# Substitutions in a minibinder against an archaeal Nmd3 domain

The target was an Nmd3 N-terminal domain-containing protein from a Candidatus Woesearchaeota archaeon.

Target sequence: MVKSIEGKHIEYYEAILQLREITDEILEFVEKEIKKAQIHVAKIKEVVNGYDFYLADNSFTRQLGRKLQGKFYGEVLLTTSLVGRKKDKDLHRFTVLFRGINYSKGDLVEYRGEKYLVRGLGQEILLQQPETGRKVNVKWKNNREVKKRSS

Starting binder: MKKSASSKVIKRILINFYENQLKRFGSGDEIEEIIKALRKNLGESDVIFVMEILKKYLKKKRRRE

The predicted pose of the binder on its target:
Amino acid sequence: MVKSIEGKHIEYYEAILQLREITDEILEFVEKEIKKAQIHVAKIKEVVNGYDFYLADNSFTRQLGRKLQGKFYGEVLLTTSLVGRKKDKDLHRFTVLFRGINYSKGDLVEYRGEKYLVRGLGQEILLQQPETGRKVNVKWKNNREVKKRSS
Amino acid sequence: MKKSASSKVIKRILINFYENQLKRFGSGDEIEEIIKALRKNLGESDVIFVMEILKKYLKKKRRRE
Repeated sequence: MVKSIEGKHIEYYEAILQLREITDEILEFVEKEIKKAQIHVAKIKEVVNGYDFYLADNSFTRQLGRKLQGKFYGEVLLTTSLVGRKKDKDLHRFTVLFRGINYSKGDLVEYRGEKYLVRGLGQEILLQQPETGRKVNVKWKNNREVKKRSS
Repeated sequence: MKKSASSKVIKRILINFYENQLKRFGSGDEIEEIIKALRKNLGESDVIFVMEILKKYLKKKRRRE
């Protein structure tokens, strides 16, 4: 027997999880976490290079963003917007973006017109010029400036 | 539906998502809203596949009521 959750419409959501440049493994992880927490999914929207999951719980969605960054390499961006008021409280919608990467340690990349090897992926992206040994740390918010070379 | 992730994985996720919606809401009126959401998220060919699964859940729900 399917039980209704009182007070919630099928289209109700509080947060959007935006997934970009992701793999099947990441999608399966997101699905598993949503099912484990029994979070309502209002809709899933296909977009260019990804999907938007409309989720009924802000706290869960923020935590899932952190889990994604901890388990998979990529950029996580958290934003909020005011969507209204109810009972003298502001209503906020959280958007959590996770953007994956298509490069890994040892790959040759271009960053701001210069060639680098990817030396590490962690809290930041560690790049090293092969000719000089000079190292640059790139914050995940700037990950889109790091482009894998086709050759 | 082939460009960012496997269409097979996404179809499975969507089936699981709509199965959970049926379990949680349990209303026949909400099925039409689910179908509208499917059309927005999938192409017409994929909607037919998911609709067959929804029909199974509708039949099971009627038996239990």

Every structure and binding outcome here came from a computed prediction rather than a measurement.

## 1. Lys2 to Phe

Under Lys2 to Phe, predicted binding was essentially unaffected. The substitution replaced a charge in the binder's first helix with an aromatic ring, but neither version could be placed reliably on the target. The starting design remained the running best.

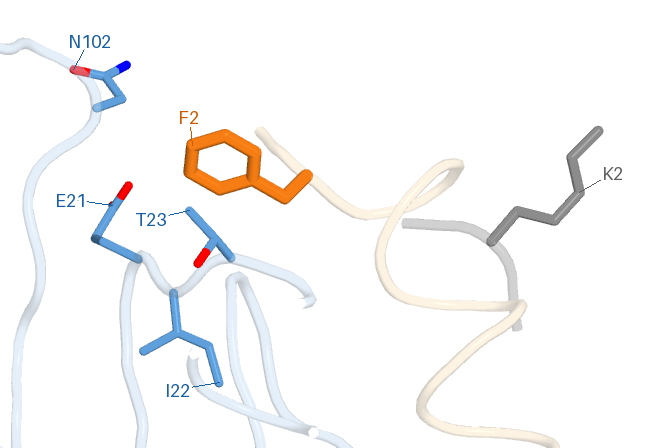
Lys2 to Phe near target Glu21, Ile22, Thr23 and Asn102, with the old binder overlaid on the new pose (old side chain gray, new orange, target residues blue). Only one of the repeated predictions is pictured each time, with dashes for its possible hydrogen bonds; the text follows the consensus of the predictions, so the two can differ.

## 2. Ile34 to Leu

With Ile34 to Leu, the modelled interface became neither stronger nor weaker. This exchange of similar hydrophobic residues in the third helix left the binding position uncertain, and it was not kept.

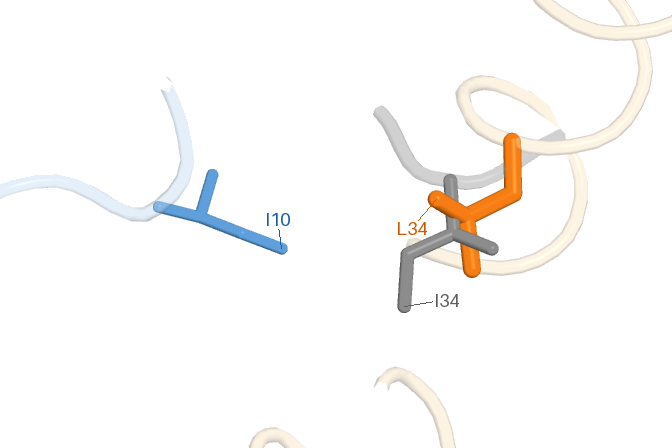
Ile34 to Leu, with target Ile10.

## 3. Val9 to Phe and Phe25 to Met

The binder with Val9 to Phe and Phe25 to Met was expected to bind less avidly than the running best. Its second helix gained a ring at one site and lost one at another. Without a dependable pose before or after, contacts could not explain the decline, and both substitutions were dropped.

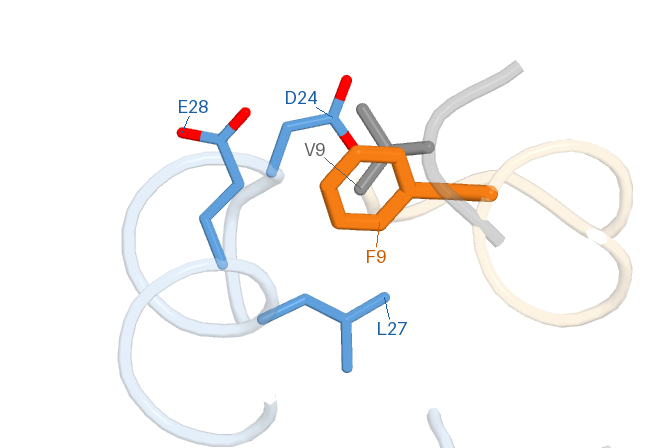
Val9 to Phe, with target Asp24, Leu27 and Glu28.

## 4. Lys8 to Pro and Asn41 to Asp

Against the running best, Lys8 to Pro with Asn41 to Asp likely won on binding. A credible pose emerged, although Pro8, in the second helix, only grazed target Asp24, and Asp41, in the third, made no lasting contact. The benefit may have been indirect, through the binder's shape or reduced positive charge, and could not be assigned to either substitution alone. This variant became the running best.

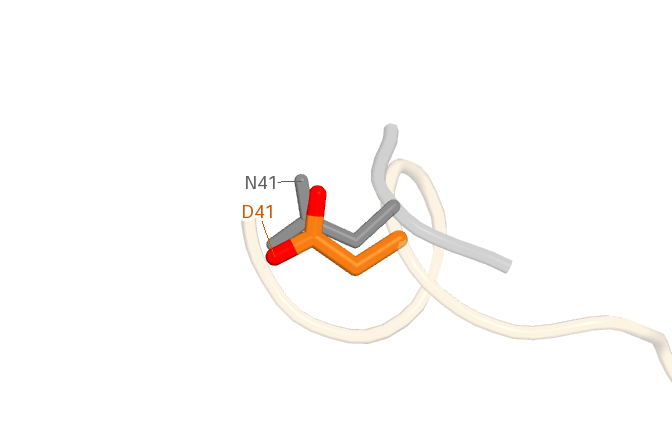
Asn41 to Asp, with the old binder overlaid on the new pose and no target residue near enough to draw.

## 5. Arg12 to Asn

Under Arg12 to Asn, predicted binding stayed about the same. Arg12, in the second helix, had formed salt bridges with target Glu28 and Glu31, which the shorter, neutral Asn gave up. Exposed salt bridges often contribute little because water competes for the charges, and that may have applied here. Arg12 stayed.

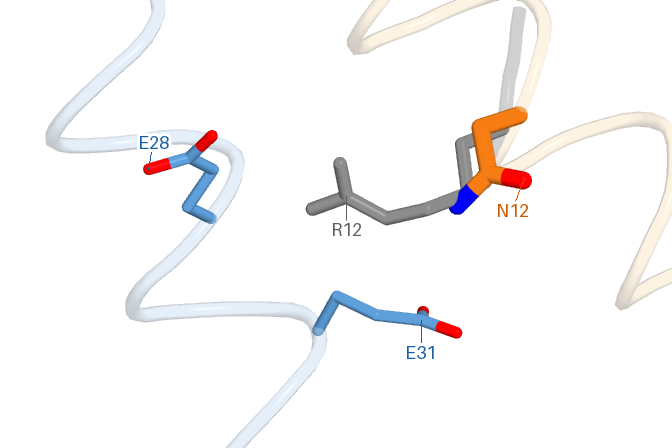
Arg12 to Asn, with target Glu28 and Glu31.

## 6. Asn16 to Ile

With Asn16 to Ile, the modelled interface became far weaker. Asn16, a turn further along the same helix, had hydrogen-bonded to target Glu31, and the variant had no reliable pose. Isoleucine's side chain cannot donate that bond and probably made a poor neighbour for a carboxylate. Asn16 was retained.

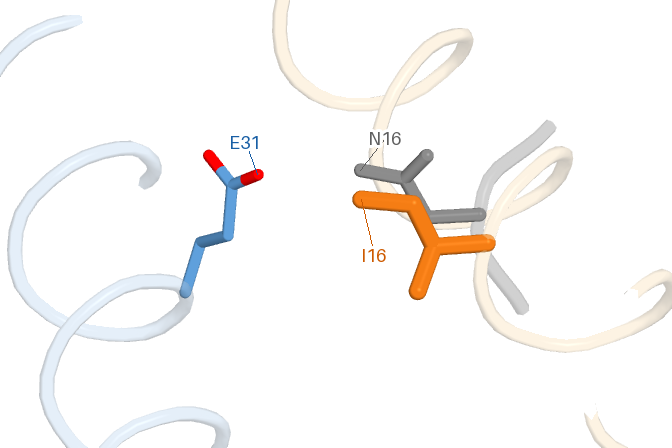
Asn16 to Ile, with target Glu31.

## 7. Ile34 to Pro

The binder with Ile34 to Pro was expected to bind less avidly than the running best. Ile34 had rested against target Ile10, whereas Pro34 lost that contact, the pose moved, and binder Arg12 lost its salt bridge to target Glu28. Proline lacks the backbone NH that a helix uses, so it may have distorted the third helix. It was discarded.

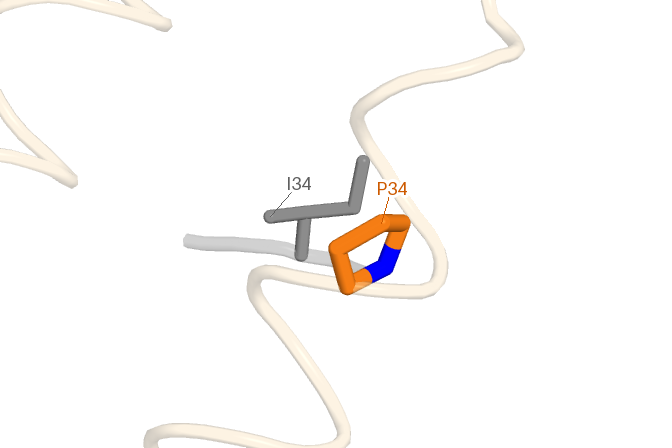
Ile34 to Pro, with the old binder overlaid on the new pose and no target residue within drawing range.

## 8. Lys3 to Asp

Against the running best, Lys3 to Asp likely tied on binding. Lys3, in the first helix, had only brushed target Glu46, and Asp3 had no persistent contact. So marginal a position apparently tolerated a charge reversal. The running best was unchanged.

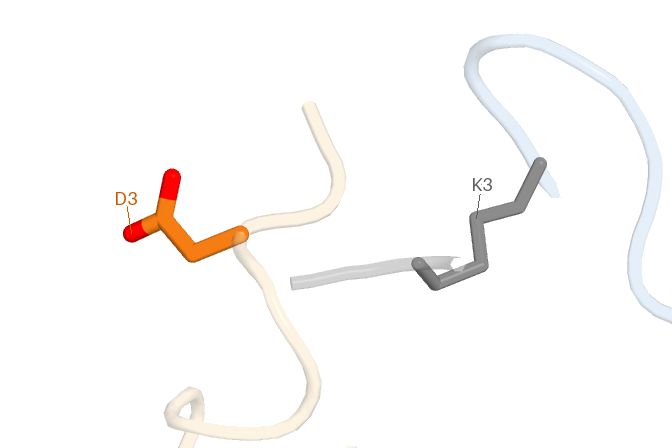
Lys3 to Asp, with the old binder overlaid on the new pose and no target residue close enough to show.

## 9. Lys2 to Phe

Under Lys2 to Phe, predicted binding was better. Lys2 had made no stable contact, but Phe2 lay against target strand residues Ile44, Lys45, Glu46 and Tyr51, where its ring plausibly covered nonpolar surface. The same substitution had done nothing in variant 1, suggesting that it helped only once the binder had a settled pose. This variant became the running best.

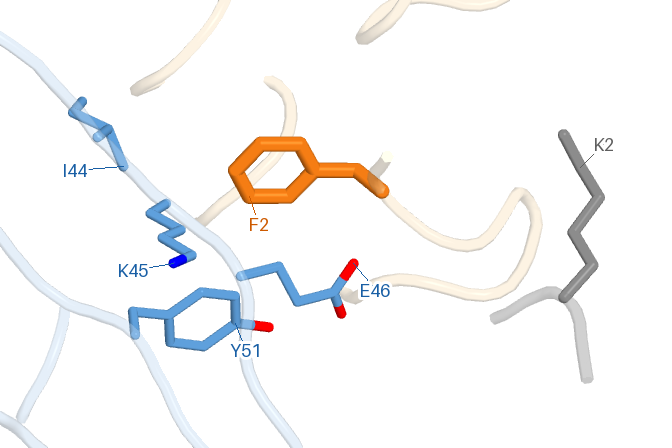
Lys2 to Phe, with target Ile44, Lys45, Glu46 and Tyr51 and the old binder overlaid on the new pose.

## 10. Phe2 to Tyr

With Phe2 to Tyr, the modelled interface became weaker. The pose changed, and the ring left the patch around target Ile44 and Tyr51 to sit against target Glu21 and Asn102. The added hydroxyl may have been costly to bury at the original site. Phe2 was kept.

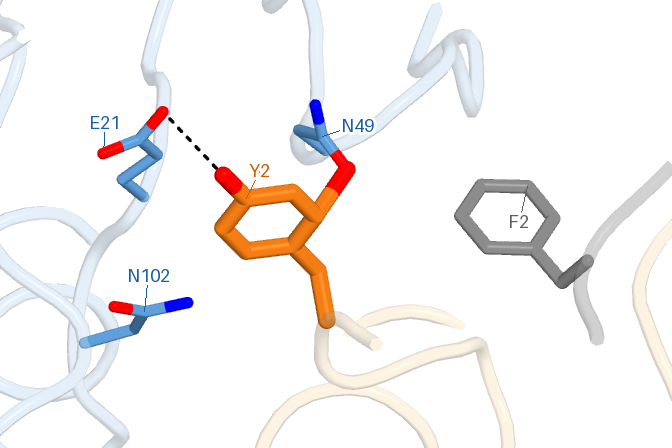
Phe2 to Tyr, with target Glu21, Asn49 and Asn102 and the old binder overlaid on the new pose.

## 11. Leu14 to Asp and Arg24 to Lys

The binder with Leu14 to Asp and Arg24 to Lys was expected to bind far less avidly than the running best. In the second helix, Leu14 had packed against target Ile44 and Arg24 against target Ile5. The variant could no longer be docked convincingly. Putting a charge on a hydrophobic contact seemed the likelier cause, though the substitutions were not tested separately. Neither was kept.

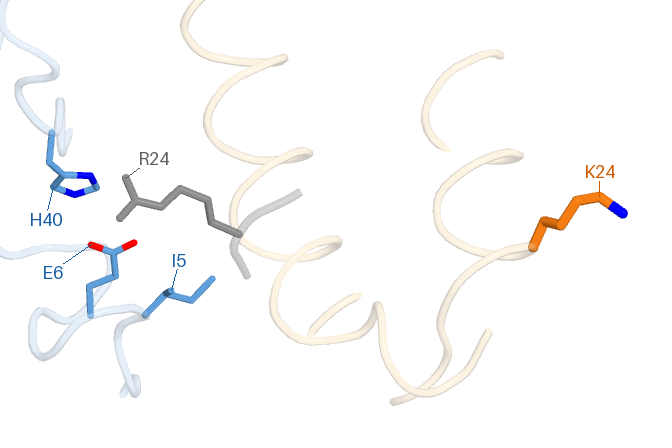
Arg24 to Lys, with target Ile5, Glu6 and His40 and the variant overlaid on the earlier pose.

## 12. Ile10 to Val and Phe25 to Tyr

Against the running best, Ile10 to Val with Phe25 to Tyr likely lost on binding. Binder Ile10 had touched target Leu27 and Tyr51, but the smaller Val reached only Tyr51. At the far end of the second helix, Tyr25 preserved Phe25's contacts with target Ile10 and His40 but lost target Ile5. Thinner packing at either site could have been responsible, and the pair was dropped.

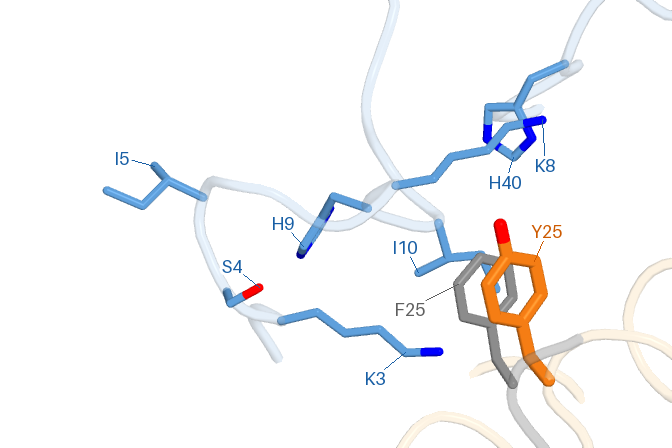
Phe25 to Tyr, with target residues including Ile5, Ile10 and His40.

## 13. Val9 to Arg

Under Val9 to Arg, predicted binding was far worse. Val9 had nestled against Asp24, Leu27 and Glu28 on a target helix, and with Arg the pose became unreliable. The nearby acids might seem to invite a positive charge, but the site probably needed a compact nonpolar group. That reading also fit the bulky Phe in variant 3. Val9 stayed.

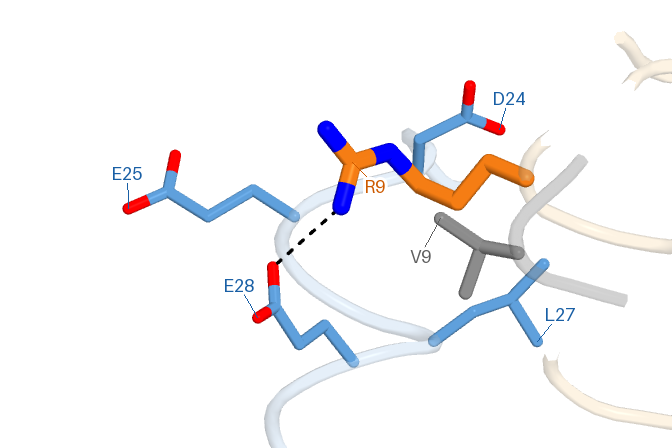
Val9 to Arg, with target Asp24, Glu25, Leu27 and Glu28.

## 14. Ile10 to Asn

With Ile10 to Asn, the modelled interface became far weaker. Binder Ile10 had spanned target Leu27 and Tyr51, and no dependable pose survived its replacement. An amide in this hydrophobic setting would probably shed water without finding hydrogen-bond partners. The substitution was discarded.

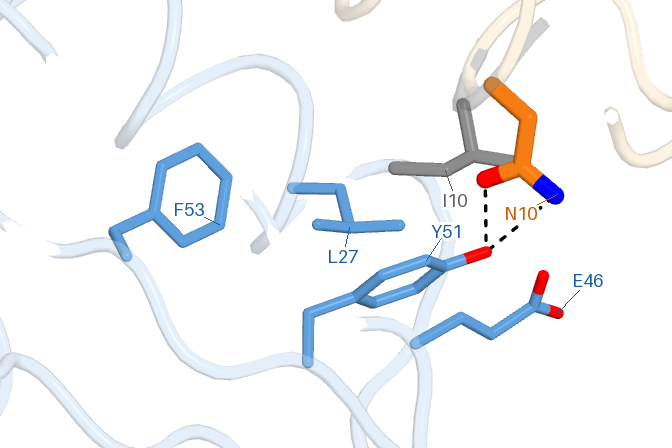
Ile10 to Asn, with target Leu27, Glu46, Tyr51 and Phe53.

## 15. Ile10 to Ala

The binder with Ile10 to Ala was expected to bind less avidly than the running best. Like Val, Ala still touched target Tyr51 but not Leu27, and binder Phe25 also parted from target Ile5. The series suggested that shrinking this side chain cost packing, while making it polar cost more. Binder Ile10 was retained.

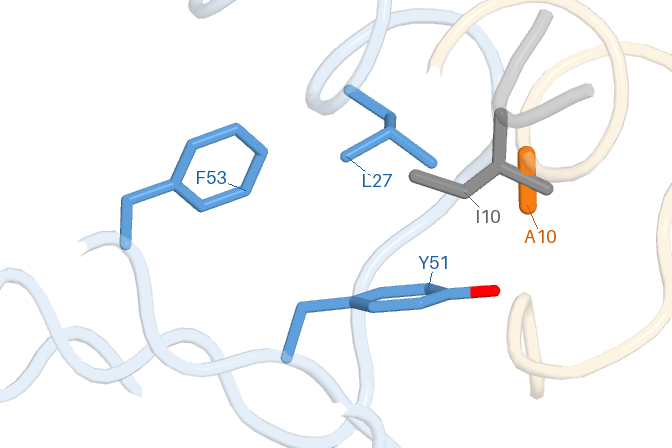
Ile10 to Ala, with target Leu27, Tyr51 and Phe53.

## 16. Glu30 to Arg

Against the running best, Glu30 to Arg likely tied on binding. Glu30, in the third helix, had skimmed target Ile10, and the longer Arg lay more fully against it. The added contact brought no evident gain, perhaps because it was peripheral, and it was not carried forward.

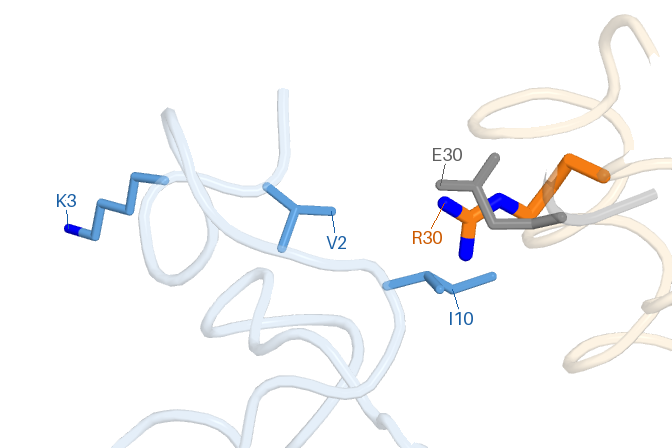
Glu30 to Arg, with target Val2, Lys3 and Ile10.

## 17. Gly43 to Ser

Under Gly43 to Ser, predicted binding was far better. Gly43, in the loop after the third helix, had made no lasting contact, whereas Ser43 hydrogen-bonded to target Glu46 through both backbone and side chain. Binder Asp41 now packed against target Lys43 and formed a backbone-to-backbone hydrogen bond with target Glu46.

Serine's hydroxyl and more restricted backbone probably anchored the loop to the target strand. This apparently outweighed the costs: binder Asp46 came close to the like-charged target Glu46, Phe2 lost target Glu46 and Tyr51, and Phe25 lost target Ile5. This variant became the running best.

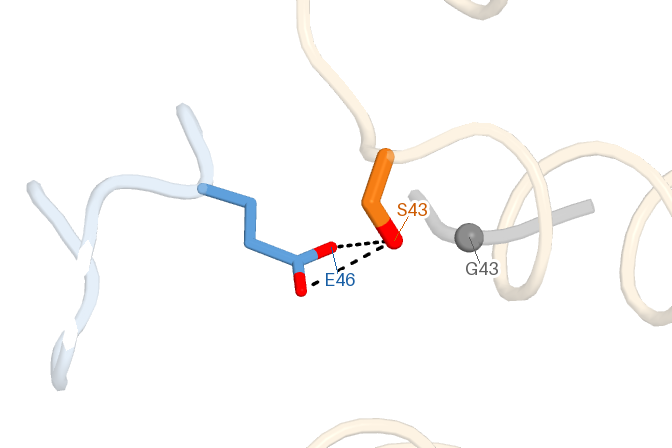
Gly43 to Ser, with target Glu46 and the old binder overlaid on the new pose.

## 18. Ile13 to Asn and Phe25 to Tyr

With Ile13 to Asn and Phe25 to Tyr, the modelled interface became far weaker. Ile13, in the middle of the second helix, had packed against target Leu27, Glu31 and Phe53, and Phe25 against target Ile10. The variant lacked a trustworthy pose. Since Tyr25 had been compatible with docking in variant 12, the polar Asn13 was the stronger suspect, though it was not tested alone. Both were dropped.

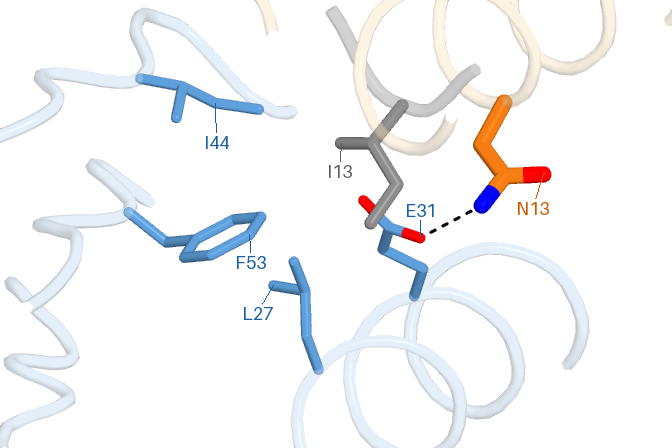
Ile13 to Asn, with target Leu27, Glu31, Ile44 and Phe53.

## 19. Asp46 to Glu

The binder with Asp46 to Glu was expected to bind far less avidly than the running best. Asp46, in the fourth helix, had sat near target Glu46. Its replacement no longer made that like-charge approach, but the pose moved and binder Asp41 and Ser43 lost their hydrogen bonds to target Glu46. The shorter Asp may have supported the loop's geometry despite its charge, so it stayed.

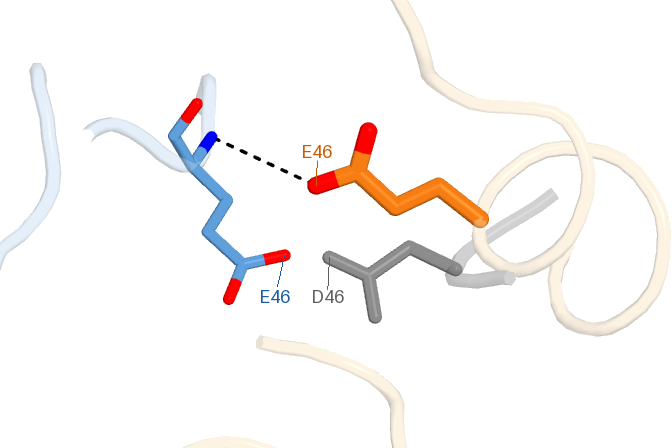
Asp46 to Glu, with target Glu46 and the old binder overlaid on the new pose.

## What the target wants from a binder

The best design overall was variant 17, which carried Lys2 to Phe, Lys8 to Pro, Asn41 to Asp and Gly43 to Ser. It had a confidently modelled interface and was predicted to bind far better than the start.

Final binder: MFKSASSPVIKRILINFYENQLKRFGSGDEIEEIIKALRKDLSESDVIFVMEILKKYLKKKRRRE

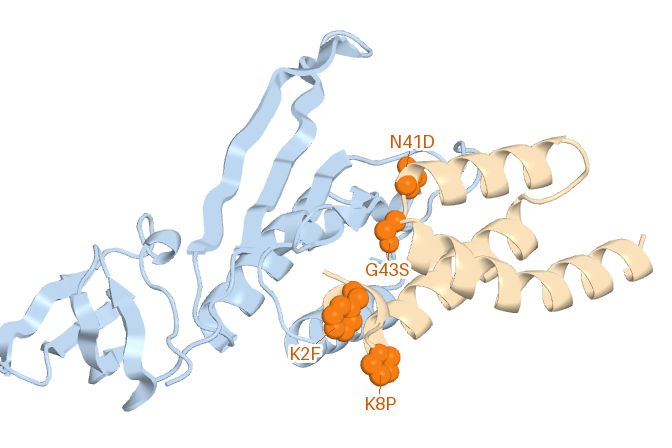
The whole final complex, with the target pale blue, the binder pale orange and side chains that differ from the start as orange spheres.

The predictions favored a hydrophobic face on the binder's second helix. Position 9 suited a compact Val against target Leu27, and position 10 a full-sized Ile across target Leu27 and Tyr51. Ile13 covered target Leu27 and Phe53, and Leu14 met target Ile44, although evidence for both came from paired substitutions. Binder Phe17, never varied, lay along target Val41 to Ile44, while Arg24 and Phe25 met target Ile5 and Ile10, respectively.

Around that face, the predictions favored hydrogen bonds from binder Asn16 to target Glu31 and from the Asp41 and Ser43 segment to target Glu46, with Asp preferred to Glu at binder position 46. Binder Ser7 and Gln21 added untested hydrogen bonds to target Asp24 and the backbone of target Ala42. Phe was the preferred residue at position 2, though it was not among the final model's main contacts. Positions 3, 12 and 30 tolerated changes in charge.

The changes to avoid, on these predictions, were polar or charged residues in the hydrophobic face, bulk at position 9, smaller side chains at position 10, proline at position 34, and anything that displaced the binder's loop from target Glu46.